Scientist: The target is a Rieske domain-containing protein from Chloroflexota, possibly just one domain of it: MVDSPKSSSSNYKEVKLGSTNIFTSLPCLISIDQENYFLVQNQSGRYSLLSDVCPHMWGTIIIRDDCFLCPDHGWRFDLSKGICINGPRSQMYNIDVINRNGILFAQFQYQ

The starting antibody Fv, numbered sequentially along each chain, is: VH: EVKLLESGPGLVQPSQTLSLTCTVSGFSLSHRAVSWVRQPPGKGLEWIAAIGFDDTKYYNSALKSRLSINRDTSKSQVFLKMNSLQTEDTAIYFCTRPGSSSFLDYWGPGTMVTVSS VL: DIQMTQSPPSLSASLGDKVTITCQASQDINKLLAWYQQKPGKAPRQLIRYASELALGTPSRFSGSGSGRDFSFSISNVASEDIASYYCLQHRDGFTFGAGTKLEIK

Predicted complex (target, then binder):
Amino acid sequence: MVDSPKSSSSNYKEVKLGSTNIFTSLPCLISIDQENYFLVQNQSGRYSLLSDVCPHMWGTIIIRDDCFLCPDHGWRFDLSKGICINGPRSQMYNIDVINRNGILFAQFQYQ
Amino acid sequence: EVKLLESGPGLVQPSQTLSLTCTVSGFSLSHRAVSWVRQPPGKGLEWIAAIGFDDTKYYNSALKSRLSINRDTSKSQVFLKMNSLQTEDTAIYFCTRPGSSSFLDYWGPGTMVTVSS
Amino acid sequence: DIQMTQSPPSLSASLGDKVTITCQASQDINKLLAWYQQKPGKAPRQLIRYASELALGTPSRFSGSGSGRDFSFSISNVASEDIASYYCLQHRDGFTFGAGTKLEIK
């Protein structure tokens, strides 16, 4: 995972996800523009979206045994940041989420 | 709507370098991989190369010494170069995208490359 | 490298027949195998993923089975629109297509 090149150039496509009250069980699968993401929340309470597309050979990631799992080659990722826990340095593709007064918005960076 | 479109030179001479471009729309190269597959006239499919959204590059081992795959995510383009072309490299070249629920689920229409003196 | 041996190279069938195509991998690929249909002049279309799961929009007369090294693909009740070439693809390590099977209808 590479860092966003610059936050001051952050012209994001914003997608409203909904009220935090809707998301009662995390991780939660969300579909945006025919692509699937897991909504997660870390220990500090910050939300993000993690893509269900594995960075290794692009299989579909599922939730299994308190982690994310790609069944294709058995890579596992942690539920908070999507960092690979049983293989090489790798991370699930992530999208920032902003909480505005209990409403979540995904911040897709323009390409 | 997911689309992939190949562009290339059409006719090239033996020993030259092939340069192909795949222009994508409807998805981001920051999130999805792209692969190249070729098909010689009247023959079967042959996978060539792929580039992941983490920039990891994969090559068919039989062709690897002649191949280079790169991308420019800001232009939504993937580039394939193949050195030292021979007449056996004549084929339709497709770019494809692996899908989240389907493997190689989006294909471009292909571009014909003819290697001839 | 993983090689895929697909047979037969061609088939001729009557409408309504059941046909079966096989692929054998040179090493264990678990269920990381897909089947593609390619009609003349068109890009391939995925029919089956993970050896046996129908891709979205695949008619139920298509089926696949197998695990490890030995895989089958069948068409029951063959129809005229099934005239095509069929390819298996392993995606365990790199990507390797089988040589293809051309299906013709009498």

Where does it sit?

Colleague: Mostly on loops. Target Trp58 lies among heavy Ala33, Ala50, Phe53, Tyr58 and Pro98 and light Phe95. Light Tyr50 hydrogen-bonds to target Asp72, and heavy His31 to target Glu35, on a strand. All these structures and outcomes are computed predictions, not laboratory measurements.

Scientist: The first round is heavy F103Q, in CDR-H3. Could it weaken the interaction?

Colleague: Unlikely; predicted binding stays similar. Heavy Phe103 only grazes target Met57 and Trp58, while glutamine hydrogen-bonds to their backbone. Those bonds may simply repay the cost of taking an amide out of water. The starting design stays.

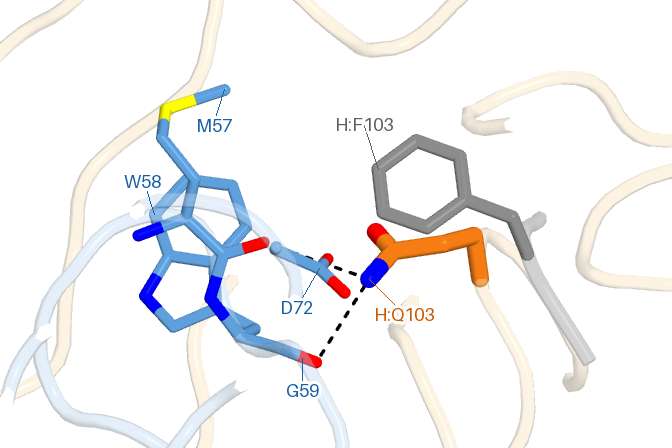
Heavy F103Q near target Met57, Trp58, Gly59 and Asp72, with the old side chain gray, the new one orange and target residues blue. Only one of the repeated predictions is pictured each time, with dashes for its possible hydrogen bonds; the text counts only contacts that most of the models share.

Scientist: Does heavy R32I, in CDR-H1, impair binding?

Colleague: No, it is predicted to improve binding. Heavy Arg32 only brushes target Glu35 and Val53, and isoleucine makes no lasting contact at all. The gains are in CDR-H3: heavy Pro98 packs against target Val53, and heavy Ser100 hydrogen-bonds to target Glu35. Perhaps removing a long, poorly engaged side chain lets that loop settle. This becomes the best design so far.

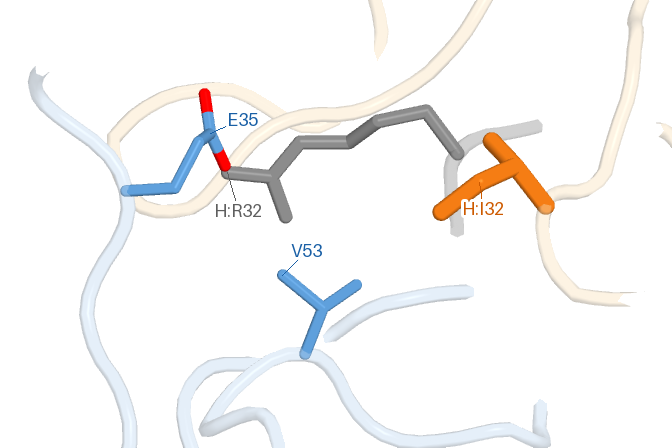
Heavy R32I with target Glu35 and Val53.

Scientist: True or false: heavy S35Y/S100T makes it a weaker binder.

Colleague: True, far weaker in the prediction. Heavy Ser35, in CDR-H1, sits just within reach of target Trp58. Heavy Ser100 hydrogen-bonds to target Glu35, Asn36, Asp52 and Thr60 through its side chain or backbone. The variant can't be placed on the target reliably, so there are no new contacts to read. Tyrosine's ring or threonine's extra methyl could cause crowding, but either edit might be responsible. Neither is kept.

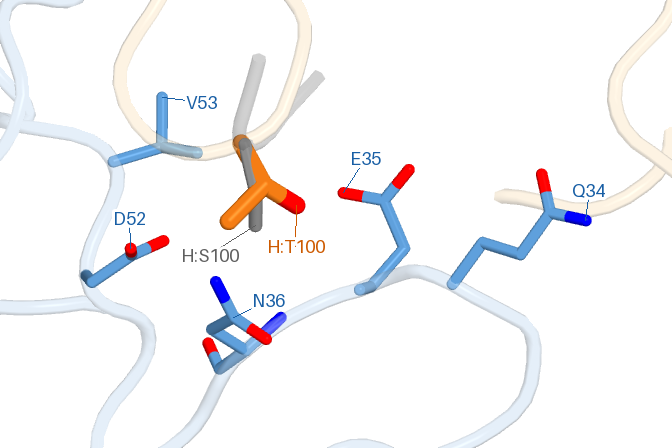
Heavy S100T, with the variant laid onto the earlier design's pose, beside target Gln34, Glu35, Asn36, Asp52 and Val53.

Scientist: Assess whether heavy F27V, in CDR-H1, damages binding.

Colleague: It doesn't; modelled binding is stable. Both side chains merely skim the target's tail around Gln111. Heavy Ser28 and His31 pick up target Gln109, and heavy Thr73 reaches target Gln111, while heavy Ser100 loses its bond to target Thr60. This reshuffling brings no net gain, so we keep phenylalanine.

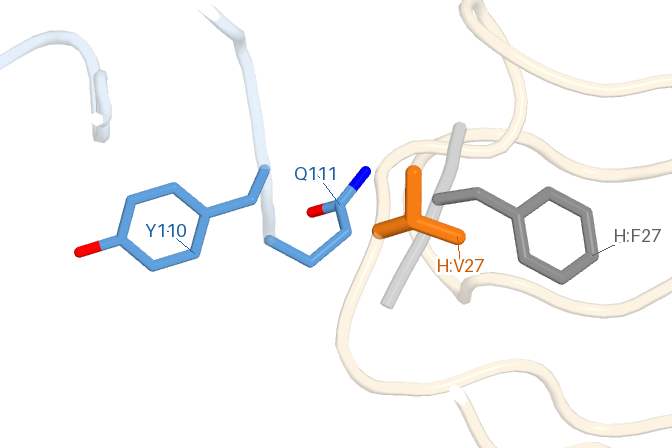
Heavy F27V with target Tyr110 and Gln111.

Scientist: Does heavy P98A show enhanced affinity over the best design so far?

Colleague: No, predicted affinity is greatly diminished. Heavy Pro98 packs against target Val53 and Trp58, and alanine reaches only Trp58. Heavy Tyr106 also loses its hydrogen bond to target Glu35, and new bonds from CDR-H1 to target Tyr37 and Tyr93 don't compensate. Proline restricts the backbone, so in this setting it may hold CDR-H3 in a useful shape. It stays.

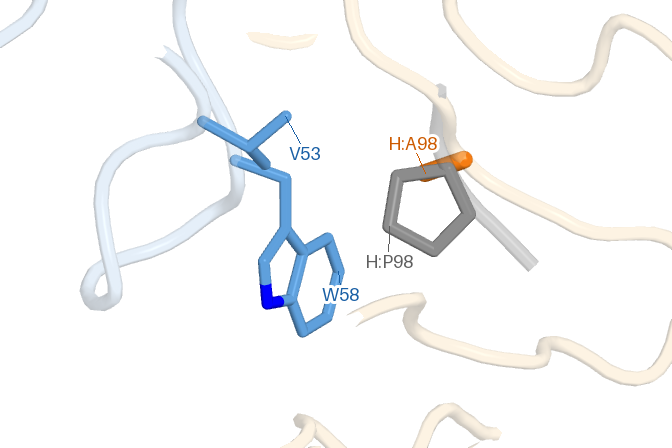
Heavy P98A with target Val53 and Trp58.

Scientist: Could heavy D105K, also in CDR-H3, weaken the interaction?

Colleague: Unlikely; it is expected to strengthen it. Heavy Asp105 puts a negative charge close to target Glu35. Lysine turns that repulsion into a salt bridge and hydrogen-bonds to the backbone of target Gln34, which probably explains the gain. Heavy Ile32 now packs against target Val53 too, although some bonds to target Thr60 go. The edit joins heavy R32I in the best design so far.

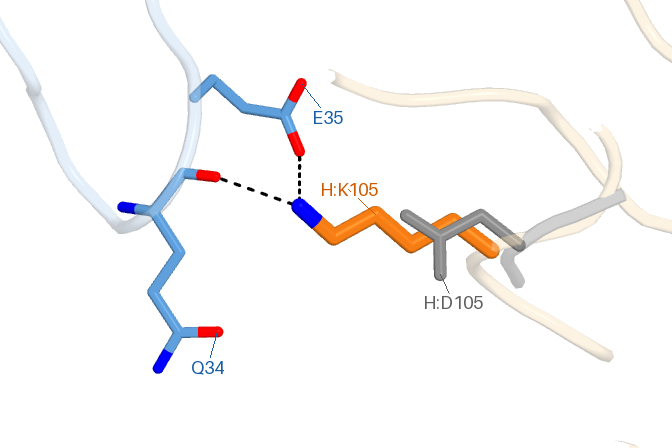
Heavy D105K with target Gln34 and Glu35.

Scientist: Does heavy P98V with light G94L impair binding?

Colleague: Yes, predicted binding is impaired. Valine keeps proline's contacts with target Val53 and Trp58, and leucine, in CDR-L3, only grazes target Met57, as glycine does. Heavy Ile32 comes away from target Val53, but the contacts explain little. Replacing either proline or glycine can change a loop's shape, and we can't separate the two. Both edits are dropped.

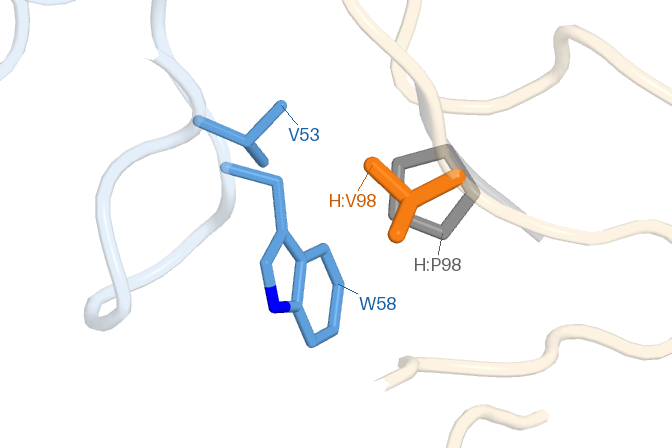
Heavy P98V with target Val53 and Trp58.

Scientist: True or false: heavy S28D/S100Y makes it a weaker binder.

Colleague: True, it is computed to be much weaker. Heavy position 28 stays marginal to target Gln109 and Gln111. At heavy 100, tyrosine keeps the backbone bond to target Glu35 and packs against target Tyr37, Val53 and Tyr93, but gives up serine's other hydrogen bonds to target Glu35, Asn36 and Asp52. Heavy Lys105 also loses target Gln34. I suspect a small hydroxyl suits this polar spot better than a ring, though the aspartate may contribute. We keep both serines.

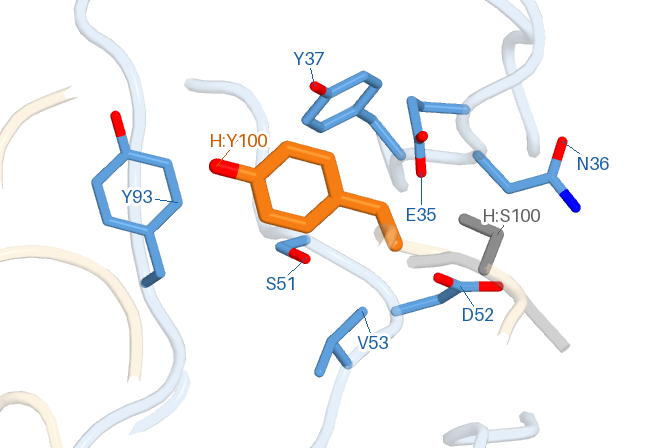
Heavy S100Y with target Glu35, Asn36, Tyr37, Ser51, Asp52, Val53 and Tyr93.

Scientist: Assess whether heavy I32R/P98A damages binding.

Colleague: It doesn't; predicted binding holds about level. Both positions lose their packing against target Val53, and heavy Tyr106 loses target Glu35. But the restored arginine now forms a salt bridge with target Glu35 and hydrogen-bonds to target Tyr37 and Ser51. Alanine may leave it room to do so. The cost of heavy P98A therefore seems to depend on its surroundings, which now also include heavy Lys105. With no gain, the pair isn't carried forward.

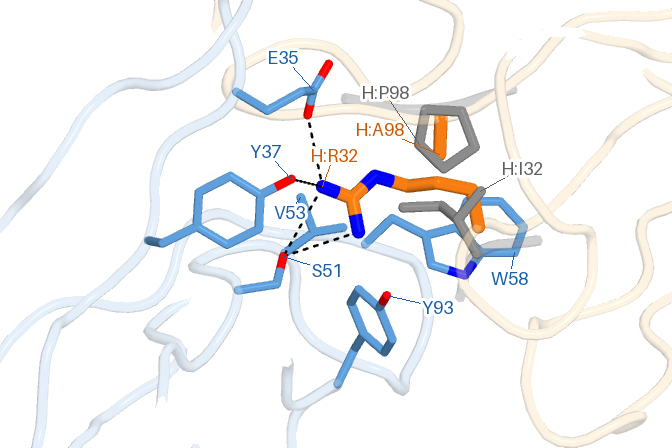
Heavy I32R/P98A with target Glu35, Tyr37, Ser51, Val53, Trp58 and Tyr93.

Scientist: Does light G94D show enhanced affinity over the best design so far?

Colleague: No, modelled affinity is comparable. Aspartate, like glycine, hardly reaches target Met57, and its charge finds no target partner. Glycine stays, though it doesn't appear essential here.

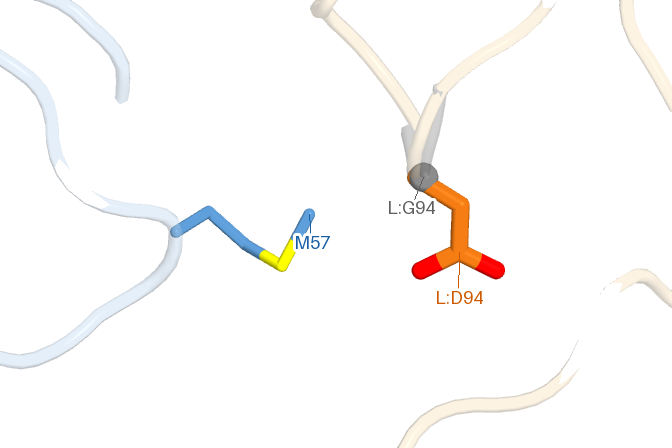
Light G94D with target Met57.

Scientist: Could light F95L, next door in CDR-L3, weaken the interaction?

Colleague: Unlikely; it should stay similar, by the prediction. Leucine packs against target Met57 and Trp58 just as phenylalanine does, which suggests that hydrophobic bulk is enough without an aromatic ring. The best design so far is unchanged.

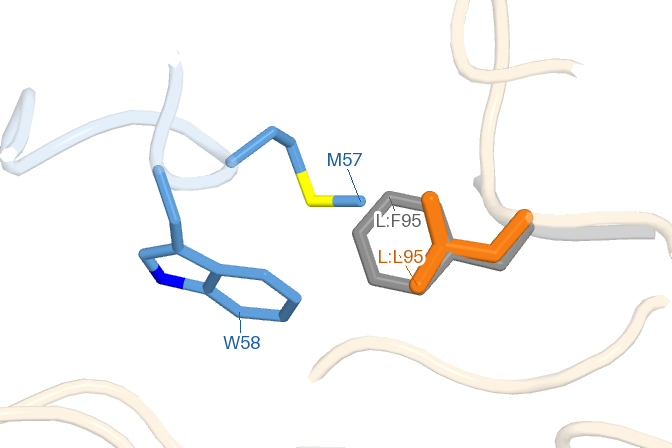
Light F95L with target Met57 and Trp58.

Scientist: Does heavy F53M/F103V impair binding?

Colleague: No, computed binding improves. In CDR-H2, methionine keeps phenylalanine's packing against target Pro55 but lets go of target Tyr93. At heavy 103, phenylalanine by now packs against target Trp58, and valine does too. Light Tyr50 gains a bond to the backbone of target Thr60, while other contacts go, including heavy Pro98 with target Val53. The contacts don't clearly explain the gain. Slimmer side chains may fit more easily, but neither edit can be credited alone. Both enter the best design so far.

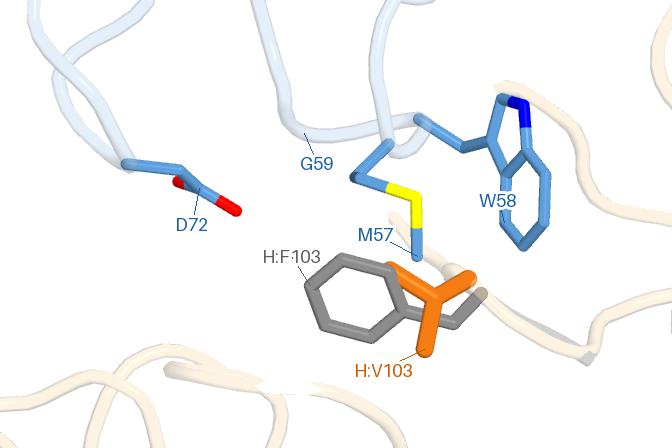
Heavy F103V with target Met57, Trp58, Gly59 and Asp72.

Scientist: True or false: heavy Y58F, in CDR-H2, makes it a weaker binder.

Colleague: False; predicted binding barely shifts. Heavy Tyr58 packs against target Met57 and Trp58, and phenylalanine retains only Met57. The hydroxyl has no hydrogen bond to the target to lose, which may be why removing it matters little. Tyrosine is kept.

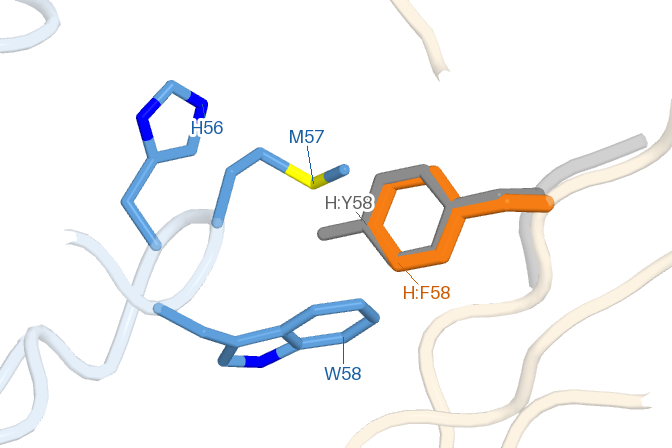
Heavy Y58F with target His56, Met57 and Trp58.

Scientist: Assess whether heavy H31L/P98M damages binding.

Colleague: It does; modelled binding suffers badly. Heavy His31 hydrogen-bonds to target Tyr93 and packs against it, whereas leucine can't make that bond and lies against target Ile95. Methionine at heavy 98 still touches target Trp58, but heavy Ile32, Met53 and Val103 come away from target Val53, Pro55 and Trp58, respectively. The lost bond, a reshaped CDR-H3 or both could be loosening the fit. Neither edit is kept.

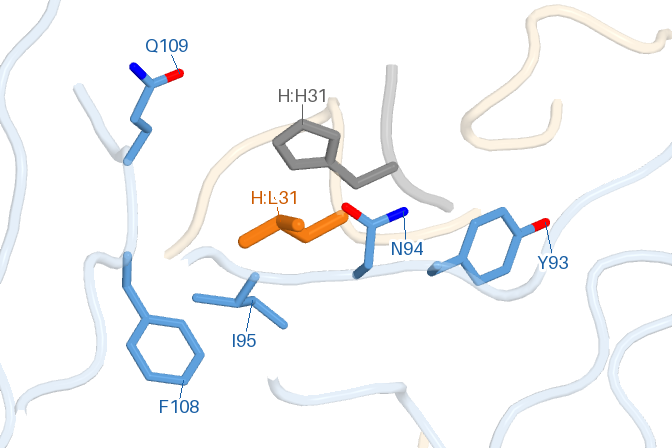
Heavy H31L with target Tyr93, Asn94, Ile95, Phe108 and Gln109.

Scientist: Does heavy Y106Q, in CDR-H3, show enhanced affinity over the best design so far?

Colleague: No, predicted affinity is diminished. Heavy Tyr106 both hydrogen-bonds to target Glu35 and packs against it, while glutamine holds no stable contact. Heavy Ile32 and Met53 also lose target Val53 and Pro55, as CDR-H1 gains contacts with the target's tail. The rigid ring probably positions a hydrogen bond in a way the shorter, flexible amide can't. Tyrosine stays.

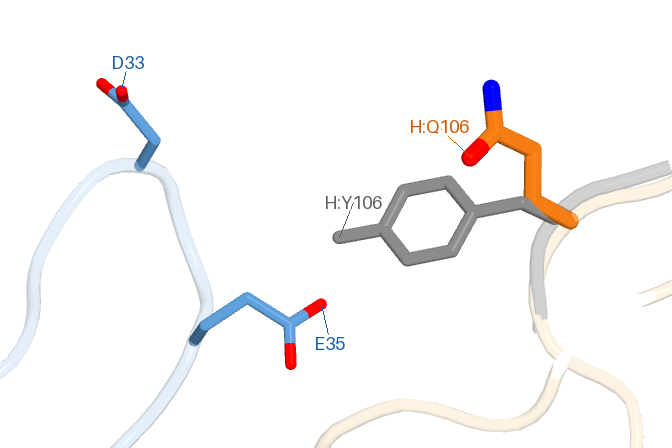
Heavy Y106Q with target Asp33 and Glu35.

Scientist: So which design is best overall?

Colleague: The one carrying heavy R32I/F53M/F103V/D105K, with the light chain unchanged. It is predicted to bind far better than the start, with a confidently modelled interface. Its sequence is: VH: EVKLLESGPGLVQPSQTLSLTCTVSGFSLSHIAVSWVRQPPGKGLEWIAAIGMDDTKYYNSALKSRLSINRDTSKSQVFLKMNSLQTEDTAIYFCTRPGSSSVLKYWGPGTMVTVSS VL: DIQMTQSPPSLSASLGDKVTITCQASQDINKLLAWYQQKPGKAPRQLIRYASELALGTPSRFSGSGSGRDFSFSISNVASEDIASYYCLQHRDGFTFGAGTKLEIK

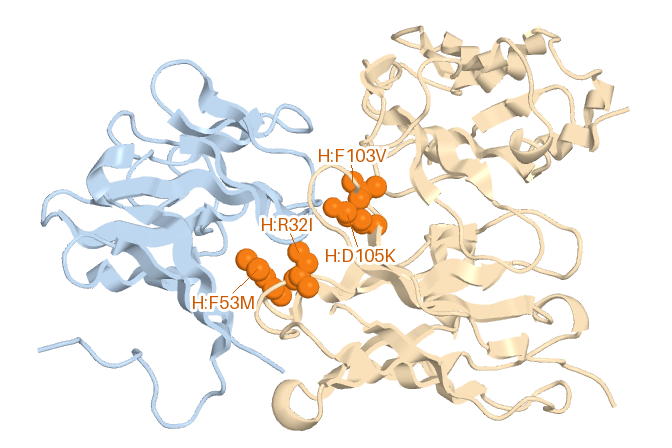
The whole final complex, with the target pale blue, the binder pale orange and side chains that differ from the start as orange spheres.

Scientist: What does this target want from a binder?

Colleague: The predictions favor a hydrophobic cradle for target Met57 and Trp58, built from heavy Ala33, Ala50, Tyr58, Pro98 and Val103 and light Phe95. Beside it, heavy Ile32 and Met53 cover target Val53 and Pro55. There is some latitude, since leucine serves at light 95 and phenylalanine at heavy 58.

Around target Glu35, they favor a positive charge at heavy 105, tyrosine at heavy 106 and a small hydrogen-bonding serine at heavy 100. Heavy His31 bonds to target Tyr93, while light Arg49, Tyr50, His91 and Arg92 supply hydrogen bonds to target Thr60, Asp72 and His73, though none of these light positions is varied.

They argue against an acid near target Glu35 and against replacing heavy Pro98, a change tolerated only in the design with heavy Arg32 and Lys105. Extra bulk at heavy 35 or 100 and leucine at heavy 31 also look risky, with the caveat that each appears only alongside another edit.